# Shaping a minibinder against a phasin

The target is a Bacillota protein annotated as a polyhydroxyalkanoate synthesis regulator phasin. The site is almost entirely helical, with many leucines and isoleucines among charged side chains.

Target sequence: MKDTMDKLLRLGLGLVAAGKEQIEKTVEELVEKGELSRAESKAVVDEWLKKGEDTKQHIERLIQERLDALIQQANLATKGEIARLEQRIAELEEKLADRSSDESAQ

The starting binder, 87 residues long, meets it with its first and third helices: SVEQQMLELMVEIMLAIAQLAFELVPESEPELKRKLRELIDLVEYHKENGATRREVMRAVDEFAETIEEAREARREEARRAERRARQ

Predicted starting complex, target first:
Amino acid sequence: MKDTMDKLLRLGLGLVAAGKEQIEKTVEELVEKGELSRAESKAVVDEWLKKGEDTKQHIERLIQERLDALIQQANLATKGEIARLEQRIAELEEKLADRSSDESAQ
Amino acid sequence: SVEQQMLELMVEIMLAIAQLAFELVPESEPELKRKLRELIDLVEYHKENGATRREVMRAVDEFAETIEEAREARREEARRAERRARQ
Repeated sequence: MKDTMDKLLRLGLGLVAAGKEQIEKTVEELVEKGELSRAESKAVVDEWLKKGEDTKQHIERLIQERLDALIQQANLATKGEIARLEQRIAELEEKLADRSSDESAQ
Repeated sequence: SVEQQMLELMVEIMLAIAQLAFELVPESEPELKRKLRELIDLVEYHKENGATRREVMRAVDEFAETIEEAREARREEARRAERRARQ
């Protein structure tokens, strides 16, 4: 499970890096031929990098939202457990009070 | 459960990366674009209906193969541009 998540995240990072390299090679060749300006070449590469950064930020938000949800669920479970224990303590205290009254009447 | 949360997160991450990979595939490769669309549709199905651990792990493997095909399609487009420049 952890290894599968690591593979997936590395695939995303690899895709951004590979796309950058491939786009850079293509646009450099067009600049050398005079079919693309250097400014246009930089803009094409920057557009890809922006898409990669937007995707990374989206993934980071997804991870944070799941982490926050898990933390919230853990907090609710803890409050529920405390409530059950408090109820059990109250029941035991009532039984002990009844038992003490019986012993005192002796 | 934590495992179910992890599986759902993986499905959502796959969808985000697959959409990015779709943009990497050149228009000259319509069959690869169709394959990526089908993968995106499958991942969206799992997002809505859940997936077993095995289904997620298989989807990650198919996704890795499809991403490598997308990278190769981009490299082939670059080689085509080189051949046109020499003509």

All structures and binding outcomes here are computed, and none has been measured. Each mutant changes one binder residue and is compared with the baseline, the best design so far.

## 1. Isoleucine 17 to phenylalanine

Ile17, in the binder's first helix, touches target Leu8, Gly12 and Ile59. Would phenylalanine make a stronger or a weaker candidate for binding?

Stronger, the prediction says, and this mutant becomes the baseline. The ring keeps Gly12 and Ile59 and trades Leu8 for target Thr55. Glycine has no side chain, so it probably leaves a hollow that the larger residue fills better.

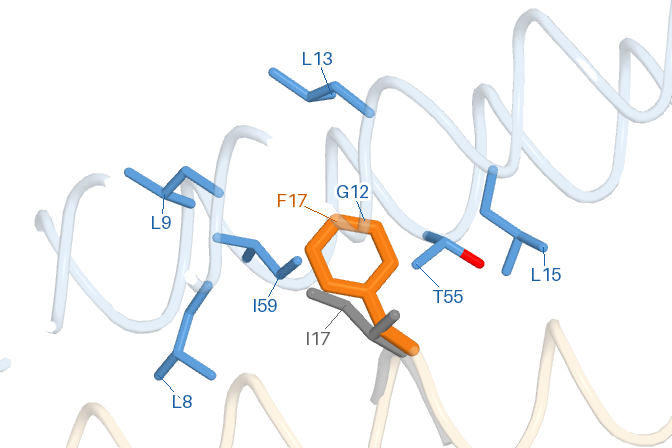
Isoleucine 17 (old side chain, gray) to phenylalanine (new, orange), with target residues in blue, including Leu8, Gly12, Thr55 and Ile59. Each close-up shows one of several predicted models, with close polar atoms joined by dashes; the text follows the consensus of the predictions, so the two can differ.

## 2. Methionine 10 to phenylalanine

Met10 lies against target Met1, Thr4, Met5 and Leu8. What does phenylalanine here do to predicted affinity?

It lowers it sharply, and no reliable bound arrangement emerges. A flexible methionine can bend among these neighbours, where a rigid ring may not fit.

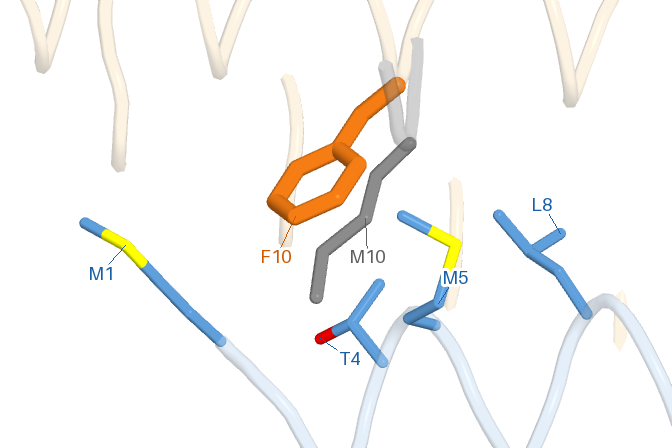
Methionine 10 to phenylalanine, with target Met1, Thr4, Met5 and Leu8.

## 3. Leucine 9 to glutamine

Leu9 nestles among target Met5, Leu62, Ile63 and Arg66. Does the glutamine mutant show enhanced affinity in the model?

No, it is greatly diminished, and the binder's placement becomes uncertain. Burying a polar amide in mostly greasy surroundings is probably costly.

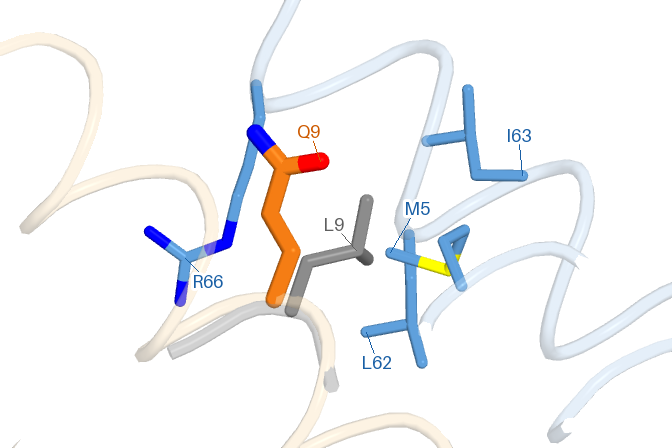
Leucine 9 to glutamine, overlaid on the baseline's pose, with target Met5, Leu62, Ile63 and Arg66.

## 4. Arginine 53 to glycine

Arg53, early in the third helix, touches target Met1. Does glycine improve predicted recognition?

No, recognition worsens greatly. Glycine makes no lasting contact, and binder Met57 and Ile67 lose target Met1 and Leu15, respectively, though binder Ile13 gains target Ile63. Glycine may loosen the helix, harming more than one contact.

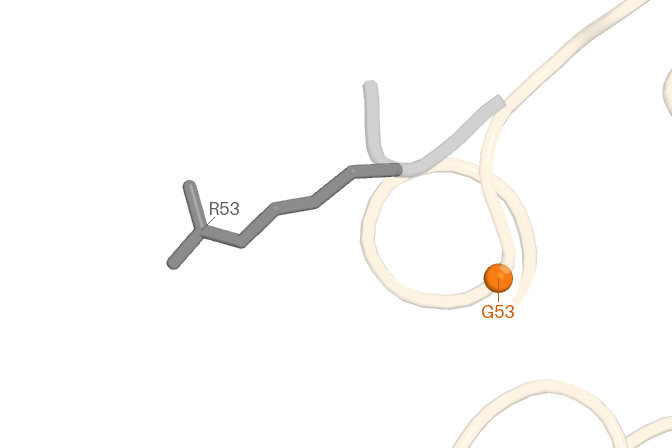
Arginine 53 to glycine, with the old binder overlaid on the new pose and no target residue near enough to draw.

## 5. Leucine 20 to aspartate

Leu20 rests on target Trp48, Lys51 and Thr55. Can you say what aspartate does to modelled affinity?

It lowers it steeply, leaving no dependable model of the complex. Pairing with the lysine might look attractive, but this spot seems to need leucine's nonpolar bulk.

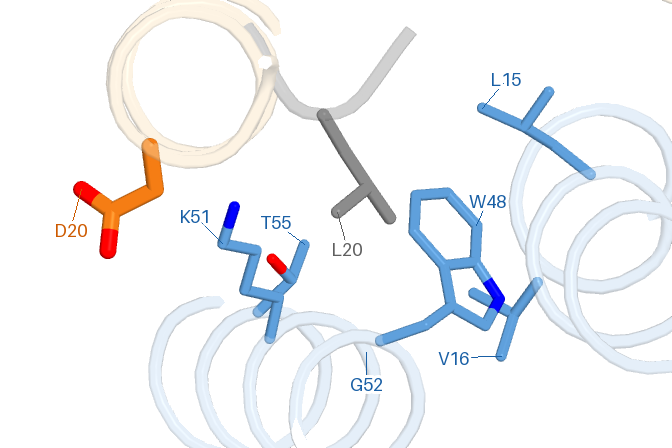
Leucine 20 to aspartate, overlaid on the baseline's pose, near target Trp48, Lys51 and Thr55.

## 6. Glutamate 23 to isoleucine

Glu23 forms a salt bridge with target Lys51. Would isoleucine give a stronger or a weaker predicted binder?

Neither; it seems equivalent, so the baseline stays. Isoleucine leans on Lys51 instead. The bridge may be worth little, as is common where water competes for charges.

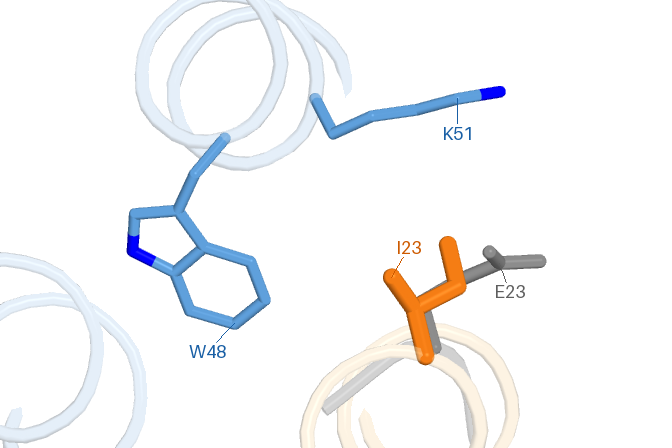
Glutamate 23 to isoleucine, with target Trp48 and Lys51.

## 7. Glutamate 82 to glutamine

Glu82, late in the third helix, pairs with target Lys25 but also sits near the negative target Glu29. What does glutamine do to computed affinity?

Nothing meaningful. Gln82 has no persistent target contact. Removing the charge ends both an attraction and a repulsion, which may cancel.

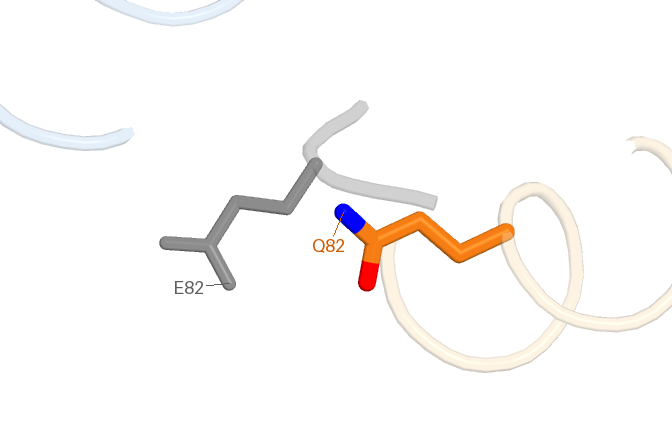
Glutamate 82 to glutamine, with the old binder overlaid on the new pose and no target residue within drawing range.

## 8. Arginine 71 to isoleucine

Arg71, in the third helix, touches target Leu15 and Ala18. Is the isoleucine mutant predicted to show enhanced affinity?

Yes, and it becomes the baseline, carrying Phe17 with it. Ile71 keeps both contacts and adds target Leu11 and Gly14, while binder Ile67 shifts from Leu15 to Leu11. This uncharged patch probably suits a compact hydrophobic residue better than a long, charged one.

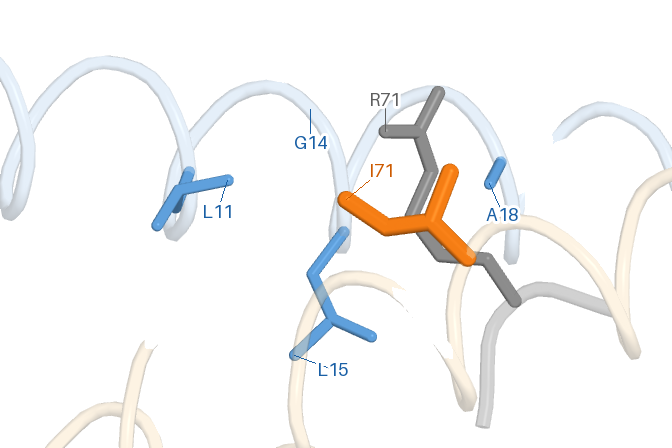
Arginine 71 to isoleucine, with target Leu11, Gly14, Leu15 and Ala18.

## 9. Glutamine 5 to tryptophan

Gln5 hydrogen-bonds to target Arg66 and touches target Leu70. Does tryptophan improve recognition in the model?

No, recognition worsens. Trp5 bonds to the Arg66 backbone and contacts target Arg66, Leu67 and Leu70, but far away binder Arg74 and Ala78 lose contacts with target Ala18, Glu21 and Gln22. The bulky ring may shift the whole binder.

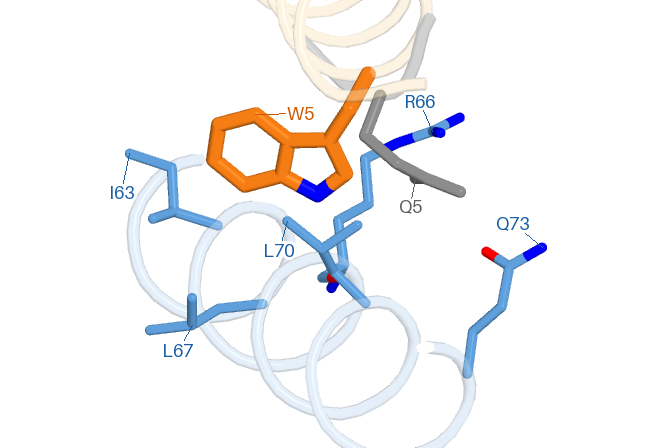
Glutamine 5 to tryptophan, near target Arg66, Leu67 and Leu70.

## 10. Leucine 9 to methionine

Return to Leu9, among target Met5, Leu62, Ile63 and Arg66. What would you expect methionine to do to affinity?

Predicted affinity is essentially unchanged. Met9 keeps all but Leu62. Unlike the similarly sized glutamine, it is nonpolar, which is probably what counts.

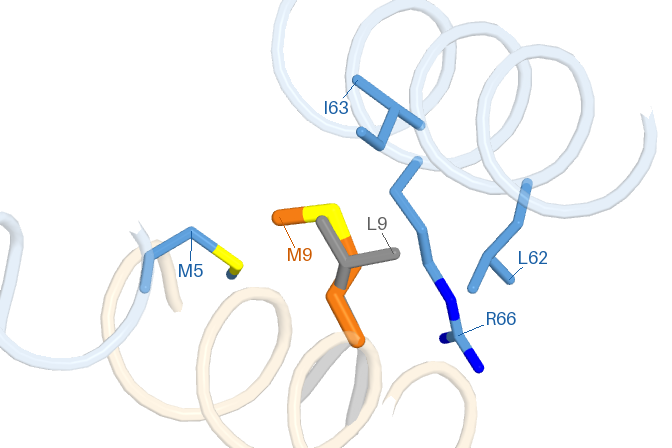
Leucine 9 to methionine, with target Met5, Leu62, Ile63 and Arg66.

## 11. Leucine 7 to methionine

Leu7 sits against target Met1. Would methionine make a stronger or a weaker candidate?

Weaker, by the prediction. Met7 only grazes Met1, and binder Arg74 and Arg84 lose contacts with target Ala18 and Glu29, respectively. Leucine may seat this end more firmly, though the distant losses have no clear explanation.

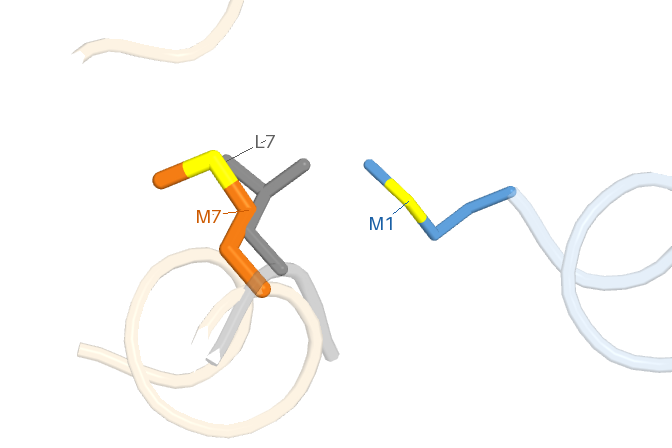
Leucine 7 to methionine, with target Met1.

## 12. Leucine 24 to asparagine

Leu24, late in the first helix, contacts target Leu15, Gly19 and Trp48. What does asparagine do to predicted affinity?

Nothing meaningful; it holds steady. The old packing gives way to a backbone hydrogen bond with target Gln22, and binder Arg74 picks up target Leu15. These gains may offset the loss.

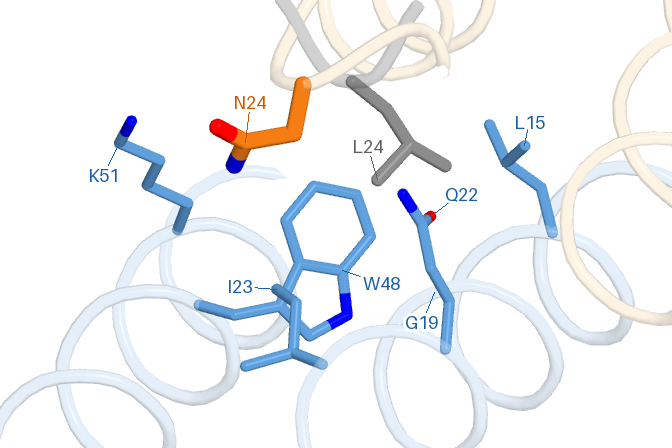
Leucine 24 to asparagine, near target Leu15, Gly19, Gln22 and Trp48.

## 13. Glutamate 23 to threonine

Glu23 still pairs with target Lys51. Does the threonine mutant show enhanced computed affinity?

No, it is comparable. Thr23 merely brushes target Trp48, and binder Leu24 loses target Leu15. With isoleucine also tolerated, the salt bridge looks dispensable.

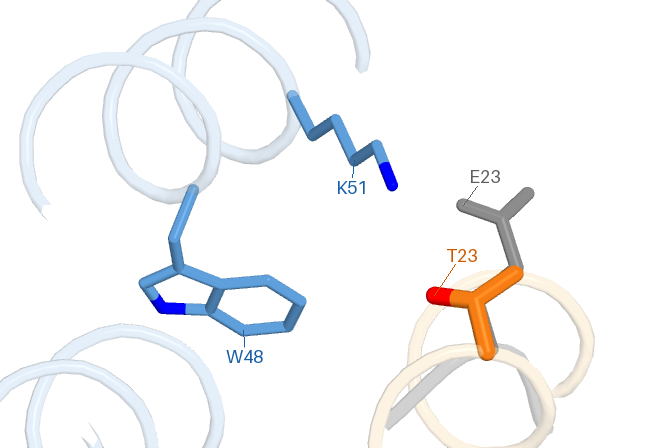
Glutamate 23 to threonine, with target Trp48 and Lys51.

## 14. Leucine 20 to serine

In this baseline, Leu20 touches target Leu15, Trp48, Lys51 and Thr55. Does serine improve predicted recognition?

No, recognition is far worse. Ser20 hydrogen-bonds to Thr55 but reaches none of the others, and binder Leu24 loses target Leu15 and Gly19. Since neutral serine and charged aspartate both fare badly, lost hydrophobic packing is the likely common cause.

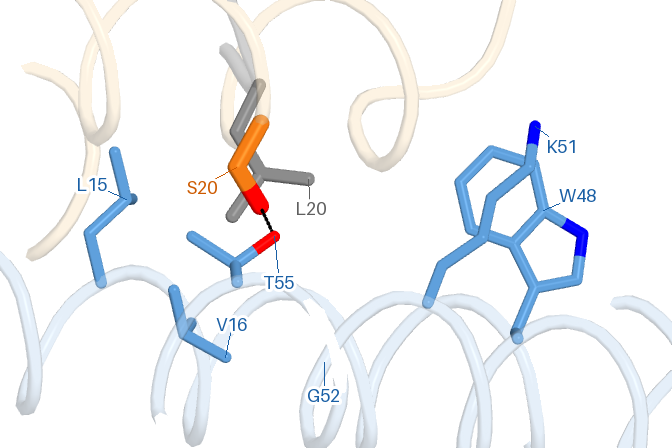
Leucine 20 to serine, near target Leu15, Trp48, Lys51 and Thr55.

## 15. Isoleucine 67 to phenylalanine

Ile67, in the third helix, rests on target Leu11. Can you tell what phenylalanine does to modelled affinity?

It lowers it substantially. The ring touches Leu11 and adds target Leu15, but binder Phe63 and Glu68 lose Leu11, and binder Val60 loses target Leu8. Despite a new salt bridge from binder Asp61 to target Lys7, the ring probably crowds its neighbours away from the target.

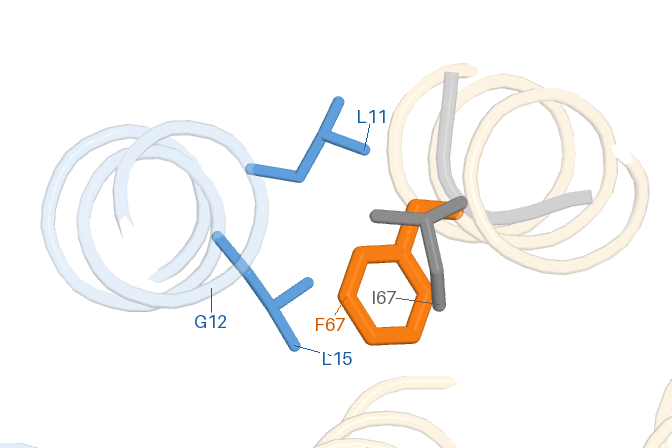
Isoleucine 67 to phenylalanine, with target Leu11, Gly12 and Leu15.

## 16. Leucine 9 to isoleucine

Consider Leu9 again, beside target Met5, Leu62, Ile63 and Arg66. Would isoleucine be a stronger or a weaker candidate?

Neither; the two are predicted to be about equal. Ile9 retains only Met5 and Arg66, suggesting that nonpolar character matters more here than exact shape.

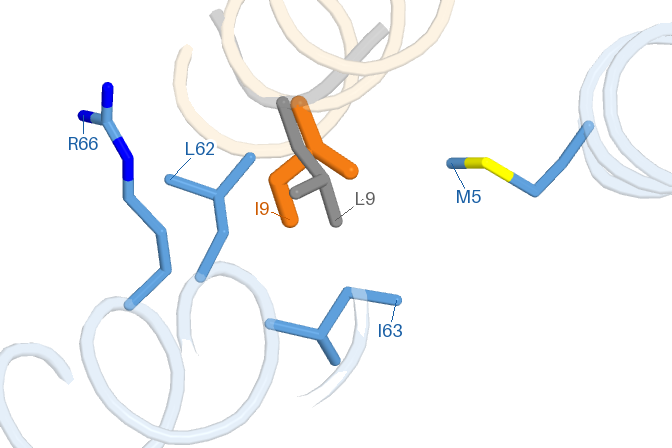
Leucine 9 to isoleucine, with target Met5, Leu62, Ile63 and Arg66.

## 17. Glutamate 77 to aspartate

Glu77, in the third helix, touches target Gln22. What does aspartate do to predicted affinity?

Nothing of note. The shorter side chain hardly reaches Gln22, so that contact probably contributes little.

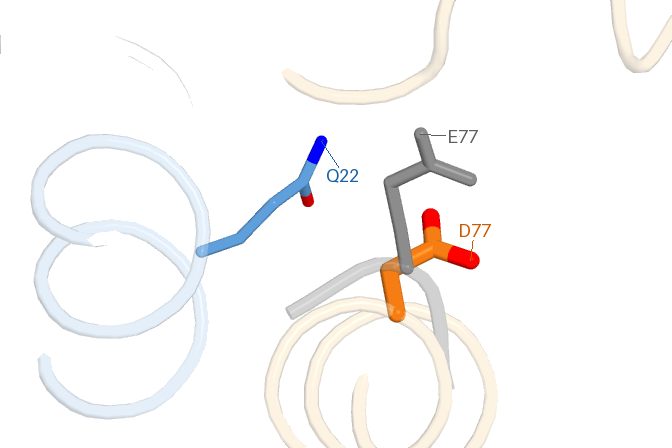
Glutamate 77 to aspartate, with target Gln22.

## What does this target want?

The best design carries two replacements, isoleucine 17 to phenylalanine and arginine 71 to isoleucine. It is predicted to bind far better than the start, with a confidently modelled interface.

Final sequence: SVEQQMLELMVEIMLAFAQLAFELVPESEPELKRKLRELIDLVEYHKENGATRREVMRAVDEFAETIEEAIEARREEARRAERRARQ

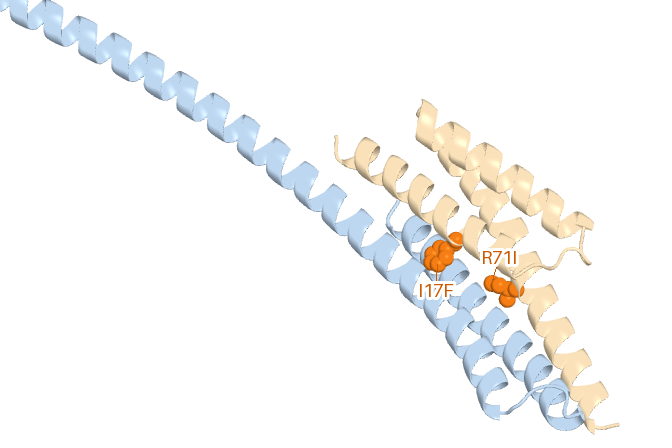
The final complex, with the target pale blue, the binder pale orange and the changed side chains as orange spheres.

The predictions favor a hydrophobic interface with side chains sized to each spot. On the binder's first helix, that means a nonpolar residue at 9 (leucine, methionine or isoleucine), methionine at 10, phenylalanine at 17 over target Gly12, and leucine at 20 against target Trp48. On the third, it means isoleucines at 67 and 71, along the target's stretch from Leu11 to Ala18. Binder Gln5, Leu7 and Arg53 are best kept, while positions 23, 24, 77 and 82 tolerate the replacements tried.

The predictions disfavor polar residues at 9 and 20, glycine at 53, and aromatic rings at 5, 10 and 67. A side chain that gains contacts can still cost its neighbours theirs, so judge the interface as a whole.